# Nanobody design review: NADP-dependent oxidoreductase domain-containing protein from Pseudomonadota

Target sequence: MIGMGTWRTFNVGNDPELLDARTEVVKAFFEHGGGLIDSSPMYGSAPDVMGYALQQLGTPESLFAAEKVWSPAGGSAREQVAELEDRWKVEHFDLVQVHNLTDWREHLAALQEMKAEGIIRHIGITTSHGRRHSEVEQIMTSEDIDFVQLTYNIAHREGRKPATALGRRAGHRLDRQPTLRWRQLDQDPQAP

Starting nanobody, numbered sequentially like the target: QVQLQESGGGLEQAGDSLRLSCAASGLTGGYYRMGWFRQAPGKEREFVAYISRAGSLTYYTNSVKGRFTISRDNAKNTVYLQMNSLKPEDTAVYYCARIKSRRDMESVGNADYWGQGTQVTVSS

Predicted structure:
């Protein structure tokens, strides 16, 4: 499955020309077999731009919609997920994750409740800074979660950075990035 | 278990206004898709209005557009139907319901919890 991040690429405000251009990017993404779209309330207008694009194109059956909850966006996790649903104009999210472990105990507890109620399908945690890996391991051991998204923080090697440079230049979590790696704790590890 | 309770119904004259409330209980957290339906004597239950979980998306059946406004207060886990410019044709039992999918919001079968209903009677 090909995934797409929305960071700077989709944080374009409400200019009709930019909205239409981003709609064409989404169209091409699905035409080339794309399925996973990952966004965050941290990404400014990206959720609204995604909603515009999906409204124009229709929501494909192949869409795996991934979002995050993030304390600086304000409100509870339930409020954030409900607002993001309205911004994307989707029925539900396939995955909602705690962004960068921010207040993860509070947020993950709320996400677990929402999953049990059928509001969201999958839950997880993320880091985008390559830190707190031991805390991630503790959470995976102690908590019932479906996905872990890691931004690999590739250590500088002396004079060699081809894979590292490509990962950092693609900082939008686009196309086949290792940062979209996940684990399903109670099912086949290779499932989405 | 979700329980829904409507209130605010009554007898009004044509042209008057009325506000219905739907309080939800037995839920943790709130933020559900909700709708209002009505059933006139001798007719099938029909869709009136829908509101999204966050409250920013709303939809109305054509006969009430411009007259009725659905709103919500998620802190109180309550949904409202403001009914202005009432007509005798609005006479019905009004039900609130939790809606499973926004794509089928007008379908009675898409509602998985119902209130007991509140009577609205509009005299000419």
């Amino acid at each position: 499955m090909i995934g797409m991040g929305t960071w700077r690429t989709f944080n374009v405000g409400n200019d009709p020309e930019l909205l239409d251009a981003r709609t064409e990017v989404v169209k091409a993404f699905f035409e080339h077999g794309g399925g996973l779209i990952d966004s965050s309330p941290m990404y400014g207008s990206a959720p609204d731009v995604m909603g515009y694009a999906l409204q124009q194109l229709g929501t494909p059956e192949s869409l795996f919609a991934a979002e995050k909850v993030w304390s600086p966006a304000g409100g509870s996790a339930r409020e954030q997920v409900a607002e993001l649903e309205d911004r994307w104009k989707v029925e539900h999210f396939d995955l909602v994750q705690v962004h960068n472990l921010t207040d993860w105990r509070e947020h993950l507890a709320a996400l677990q409740e929402m999953k049990a109620e059928g509001i969201i399908r999958h839950i997880g945690i993320t880091t985008s800074h390559g830190r707190r890996h031991s805390e991630v391991e503790q959470i995976m051991t102690s908590e019932d979660i479906d996905f872990v998204q890691l931004t690999y923080n590739i250590a500088h090697r002396e004079g060699r950075k081809p894979a590292t440079a490509l990962g950092r230049r693609a900082g939008h979590r686009l196309d086949r990035q290792p940062t979209l790696r996940w684990r399903q704790l109670d099912q086949d590890p290779q499932a989405p | 278990q979700v329980q829904l309770q409507e209130s605010g119904g009554g007898l009004e004259q044509a042209g008057d206004s009325l506000r219905l409330s739907c309080a939800a209980s037995g839920l943790t957290g709130g933020y559900y898709r909700m709708g209002w339906f009505r059933q006139a004597p001798g007719k099938e239950r029909e869709f009136v209005a829908y509101i999204s979980r966050a409250g920013s998306l709303t939809y109305y059946t054509n006969s009430v557009k411009g007259r009725f406004t659905i709103s919500r207060d998620n802190a109180k886990n309550t949904v409202y139907l403001q009914m202005n410019s009432l007509k005798p044709e609005d006479t019905a039992v009004y039900y609130c319901a939790r809606i499973k999918s926004r794509r089928d919001m007008e379908s009675v079968g898409n509602a998985d919890y119902w209130g007991q209903g509140t009577q609205v009677t509009v005299s000419s």

All structures here are computed, and whether a change strengthens, weakens or preserves binding is likewise a prediction, not a measurement.

## CDR1 and CDR2

The first candidate carries T28R, and the predicted consequence for complex formation is no difference. Both threonine and arginine at this CDR1 position only graze target R78 and E117, so the added charge finds no firm partner. Binder Y31 loses its hydrogen bond to target E79 at no evident cost. The starting design remains the template, the best design so far, on which each candidate is built.

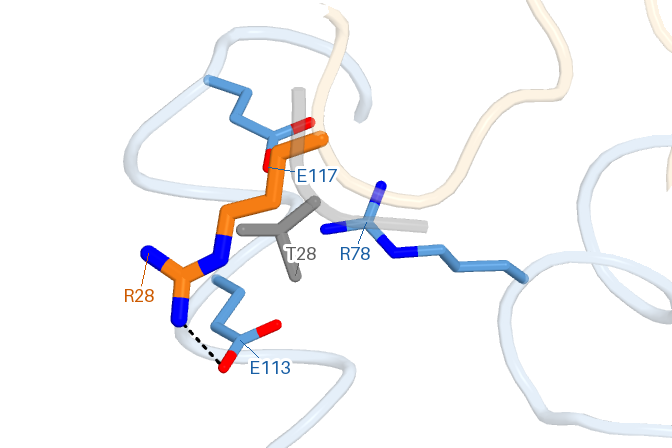
T28R beside target R78, E113 and E117, with the old side chain in gray, the new one in orange and target residues in blue. Throughout, dashed lines are the polar contacts of just the one model drawn; some don't hold up in repeat predictions, and the text doesn't count them.

The L57P replacement severely compromises predicted affinity. The CDR2 leucine rests against target D86, whereas the proline candidate cannot be placed on the target with confidence. Proline restricts the backbone and lacks an amide hydrogen, so it may distort the loop through which binder S52 and S56 hydrogen-bond to D86. The leucine stays.

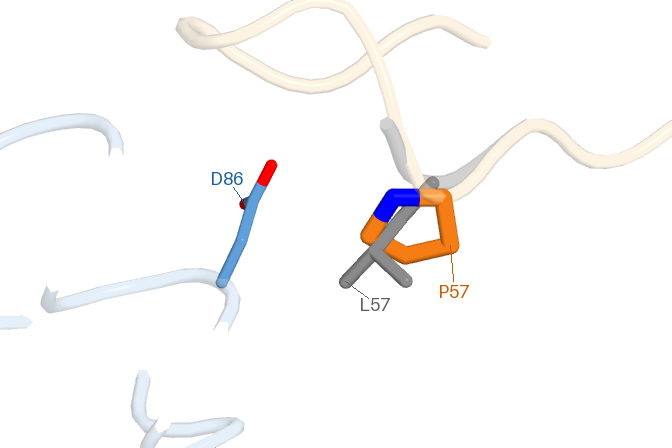
L57P near target D86, with the variant laid onto the earlier design's pose.

Modelled binding after R53D is far worse than that of the template. This CDR2 arginine lies against target A82 and forms a salt bridge with E85, and with aspartate no reliable pose emerges. A short, negative side chain probably both forfeits the bridge and repels this acidic helix.

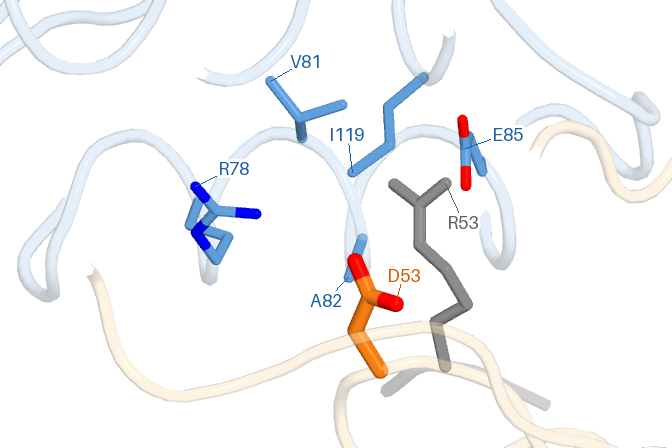
R53D among target R78, V81, A82, E85 and I119.

Swapped into the template, Y31W+Y32H impairs predicted binding. In CDR1, tryptophan keeps the contact that Y31 makes with target E79 and A82, but not its hydrogen bond to E79. Y32 hydrogen-bonds to target E117, while the shorter histidine makes no lasting contact. Binder R33 also loses its salt bridge with target E85. The cost cannot be assigned to either replacement, and both are dropped.

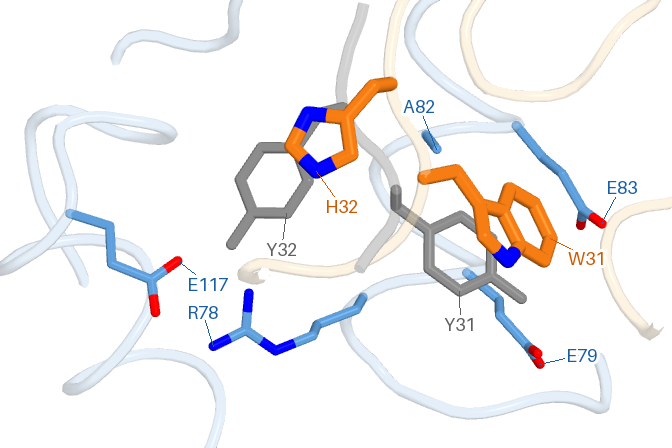
Y31W+Y32H with target R78, E79, A82, E83 and E117.

## Around the target's E91 loop

R102K is predicted to leave binding about unchanged. The CDR3 arginine lies against target E91, hydrogen-bonds to the backbone of target K89, and uses its own backbone to bond to E91. Lysine keeps only that last bond, which suggests that the arginine's other contacts are dispensable in this pose. The template retains arginine.

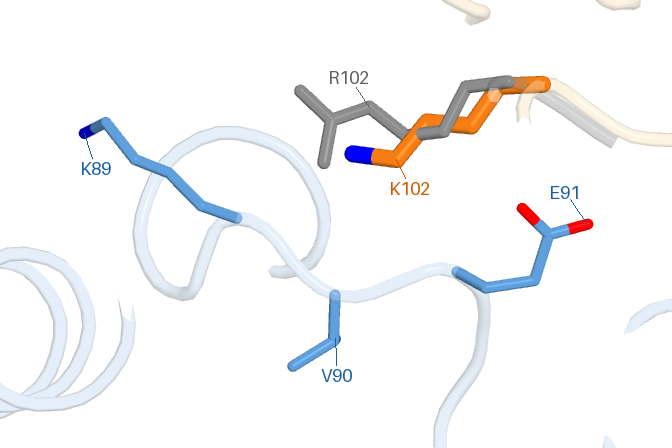
R102K beside target K89, V90 and E91.

With R102L, the modelled interaction is badly undermined. The arginine's contacts with target K89 and E91 give way to a complex with no dependable arrangement. Since lysine is tolerated, the likely requirement is a long, positive side chain beside this acidic loop, which a branched hydrocarbon cannot supply.

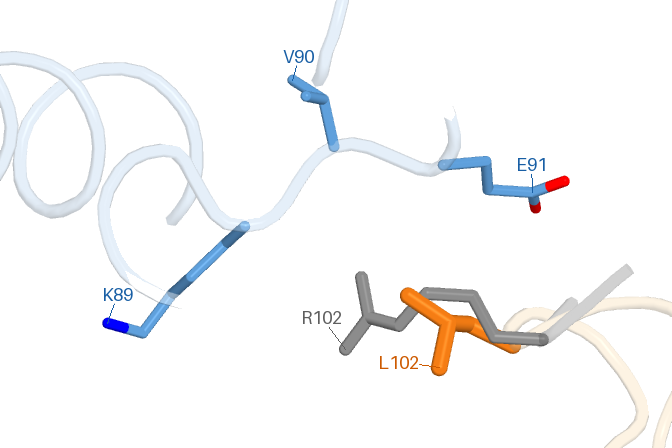
R102L beside target K89, V90 and E91.

For R33I, the predicted consequence is a loss. This CDR1 arginine forms a salt bridge with target E85 and a hydrogen bond to the backbone of E91, while isoleucine holds no steady contact. Binder S101, R102 and R103 all lose their hydrogen bonds to E91 too. R33 therefore seems to help seat CDR3 in this pose, and it is kept.

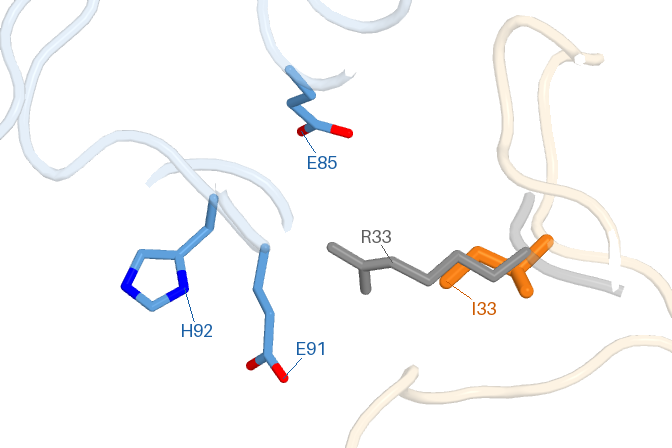
R33I with target E85, E91 and H92.

The S101P+N110S pair boosts predicted affinity. In CDR3, S101 hydrogen-bonds to target E91, whereas proline sits against target G118 and I119, a surface suited to its nonpolar ring. Position 110 makes no steady contact as either asparagine or serine.

The pose also shifts. Binder A54 gains contact with target D86, binder G55 adds a backbone hydrogen bond to it, and binder R102 meets target H92. In exchange, R33 gives up its bonds to target E85 and E91, and R102 its backbone bond to E91. Proline is the more obvious contributor, but neither replacement is tested alone. This candidate becomes the template.

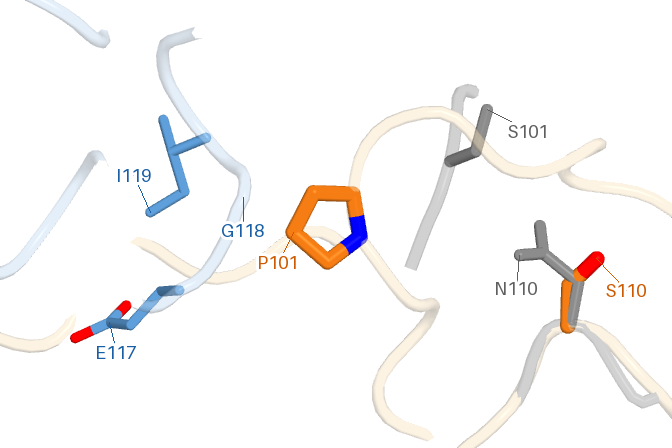
S101P+N110S with target E117, G118 and I119, the old binder laid onto the new pose.

## Along the target helix at A82 and D86

Predicted binding after R53N+G55F is far worse than that of the new template. In CDR2, R53 supplies the contact with target A82 and the salt bridge with E85, and G55 bonds to target D86 through its backbone. The candidate has no trustworthy pose. Asparagine removes the charge, and phenylalanine may crowd a close approach to the helix, so either could be responsible.

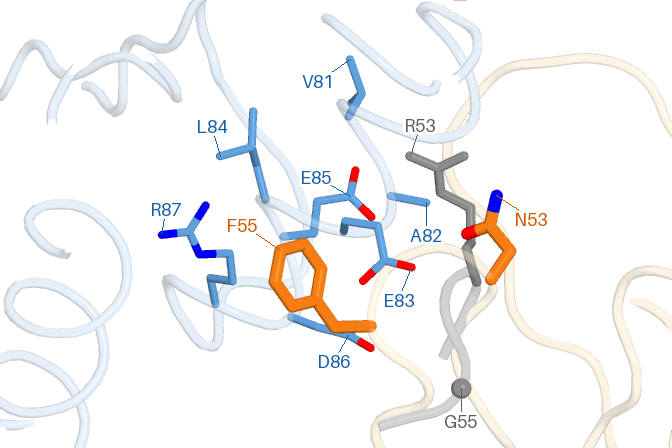
R53N+G55F along target V81 to R87, with the variant laid onto the earlier design's pose.

Introduced into the template, Y31R+S52A sharply impairs modelled binding. Y31 in CDR1 lies across target R78, E79 and A82 and hydrogen-bonds to E79, while S52 in CDR2 hydrogen-bonds to target D86. With both replaced, the placement becomes uncertain. Alanine has no hydroxyl to offer D86, and arginine trades a flat ring for a positive charge near target R78, but their effects cannot be separated. Neither is carried forward.

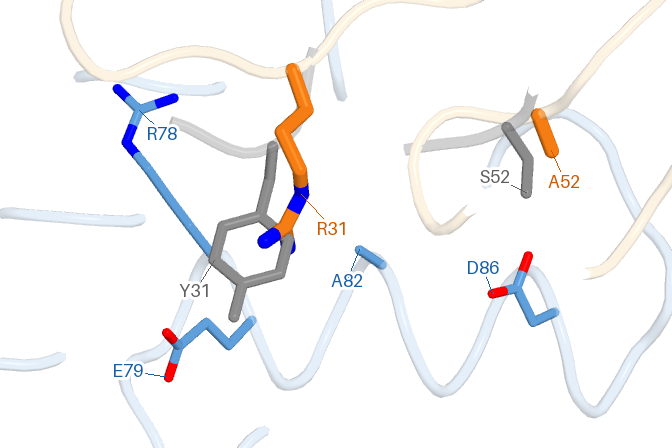
Y31R+S52A with target R78, E79, A82 and D86.

## CDR3 positions 105 and 101

M105Q is predicted to leave binding much as it is. Methionine and glutamine both merely brush target E91. Binder Y50 gains a hydrogen bond to E91, but this brings no clear benefit, and the template keeps methionine.

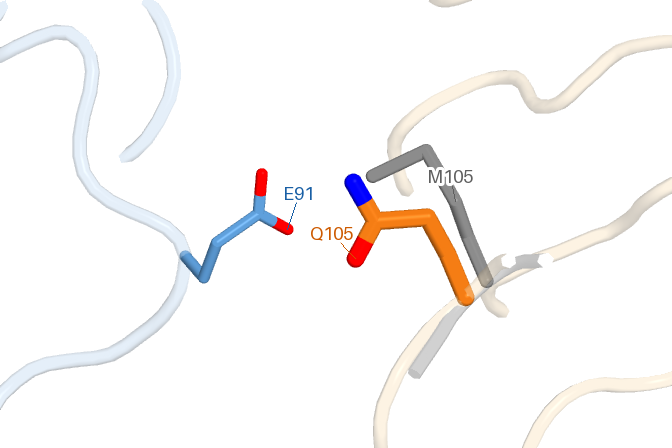
M105Q beside target E91.

With M105H, the modelled interaction is reinforced. Histidine turns the methionine's glancing contact with target E91 into a hydrogen bond. Polarity alone seems insufficient, given the glutamine result, and the more rigid ring may hold a donor in a better position. Binder R102 also gains contact with target G118, while binder Y31 loses its hydrogen bond to target E79 and binder L57 leaves target D86. This candidate becomes the template.

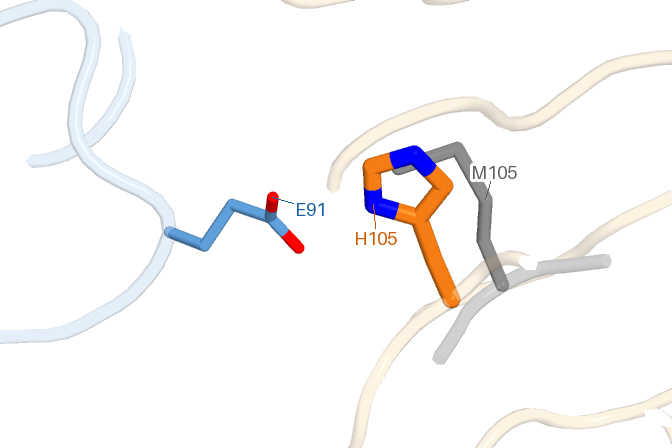
M105H beside target E91.

For P101G, the predicted consequence is a loss. Proline fits against target G118 and I119, whereas glycine only skims those two, H92 and E117. Removing the ring probably costs both nonpolar contact and loop rigidity. This supports keeping proline, though it does not reveal what N110S contributes.

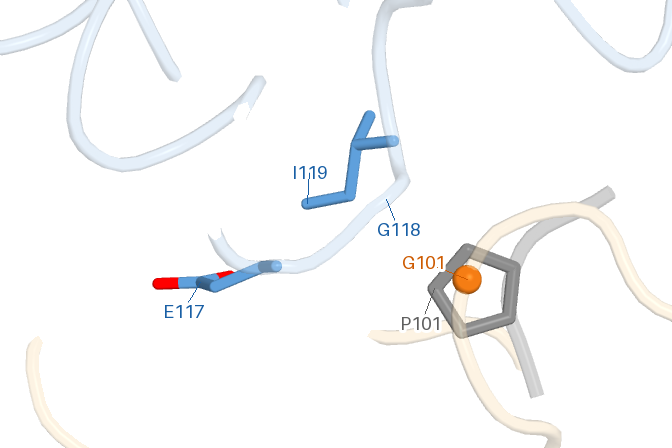
P101G with target E117, G118 and I119.

## CDR2 positions 52, 53 and 55

The S52M replacement greatly compromises predicted affinity. Serine hydrogen-bonds to target D86, and the methionine candidate finds no convincing pose. Methionine cannot make that bond and may be too large for the space. Together with the earlier candidate containing S52A, this points to a need for a small hydrogen-bond donor.

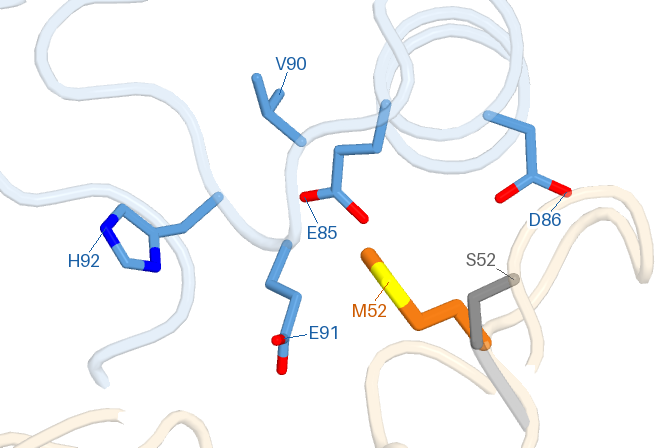
S52M with target E85, D86, V90, E91 and H92, the variant laid onto the earlier design's pose.

Modelled binding after R53Y+G55L is far worse than that of the template. The arginine's hold on target A82 and E85 and the glycine's backbone bond to target D86 give way to an unresolved placement. As with R53N+G55F, charge is removed at 53 and bulk added at 55. Because position 55 is never changed alone, its need for glycine remains an inference.

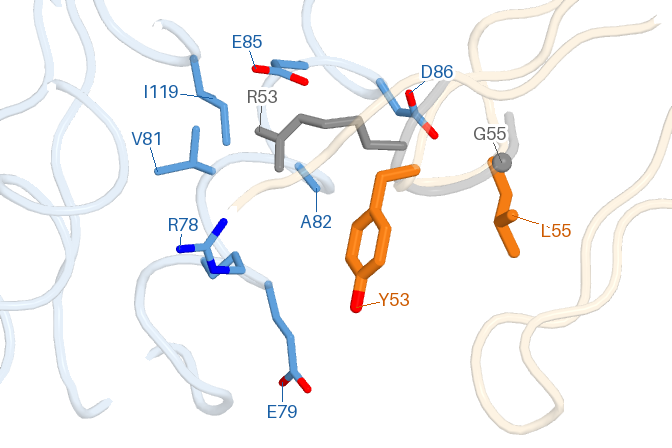
R53Y+G55L with target R78, E79, V81, A82, E85, D86 and I119, the variant laid onto the earlier design's pose.

## What the target asks of a binder

The best design overall carries S101P+M105H+N110S. It is predicted to bind far better than the starting nanobody, and its interface is modelled with confidence.

Final sequence: QVQLQESGGGLEQAGDSLRLSCAASGLTGGYYRMGWFRQAPGKEREFVAYISRAGSLTYYTNSVKGRFTISRDNAKNTVYLQMNSLKPEDTAVYYCARIKPRRDHESVGSADYWGQGTQVTVSS

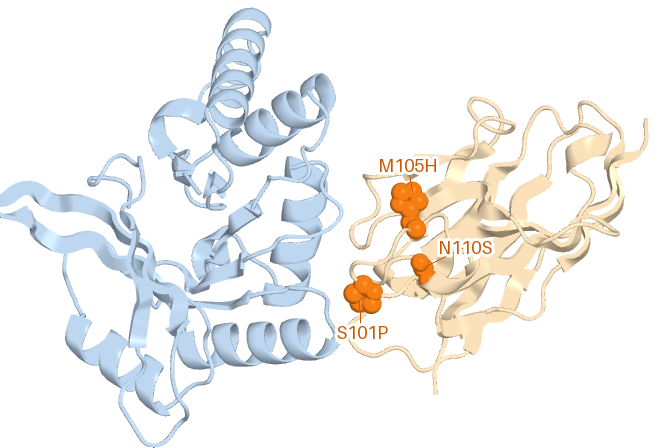
The whole final complex, with the target in pale blue, the binder in pale orange and the side chains that differ from the start as orange spheres.

Along the target's acidic helix, the predictions favor a compact CDR2 rich in hydrogen-bond donors. Binder S52, G55 and S56 bond to target D86, with A54 close against A82, E83 and D86. Binder R53 supplies a long, positive side chain for target E85, and the ring of binder Y31 covers target E79 and A82, apparently without needing its hydrogen bond.

At the target's loops, the predictions favor positive or hydrogen-bonding partners for E91 and D94. Binder R33 now forms a salt bridge with E91, H105 hydrogen-bonds to it, and Y50 rests against it. Binder R102 bridges to D94 and bonds to the backbone of target F93, despite the like charge of target R121 nearby. Lysine at 102 is tolerated in the starting pose but untested in this one. Target G118 and I119 suit the rigid, nonpolar ring of binder P101.

The predictions argue against removing the positive charge at binder positions 33, 53 or 102, losing the small hydroxyl side chain at 52, and placing proline at 57 or glycine at 101. Bulk at 55 and replacement of the tyrosines at 31 and 32 also look risky, though that evidence comes only from paired replacements.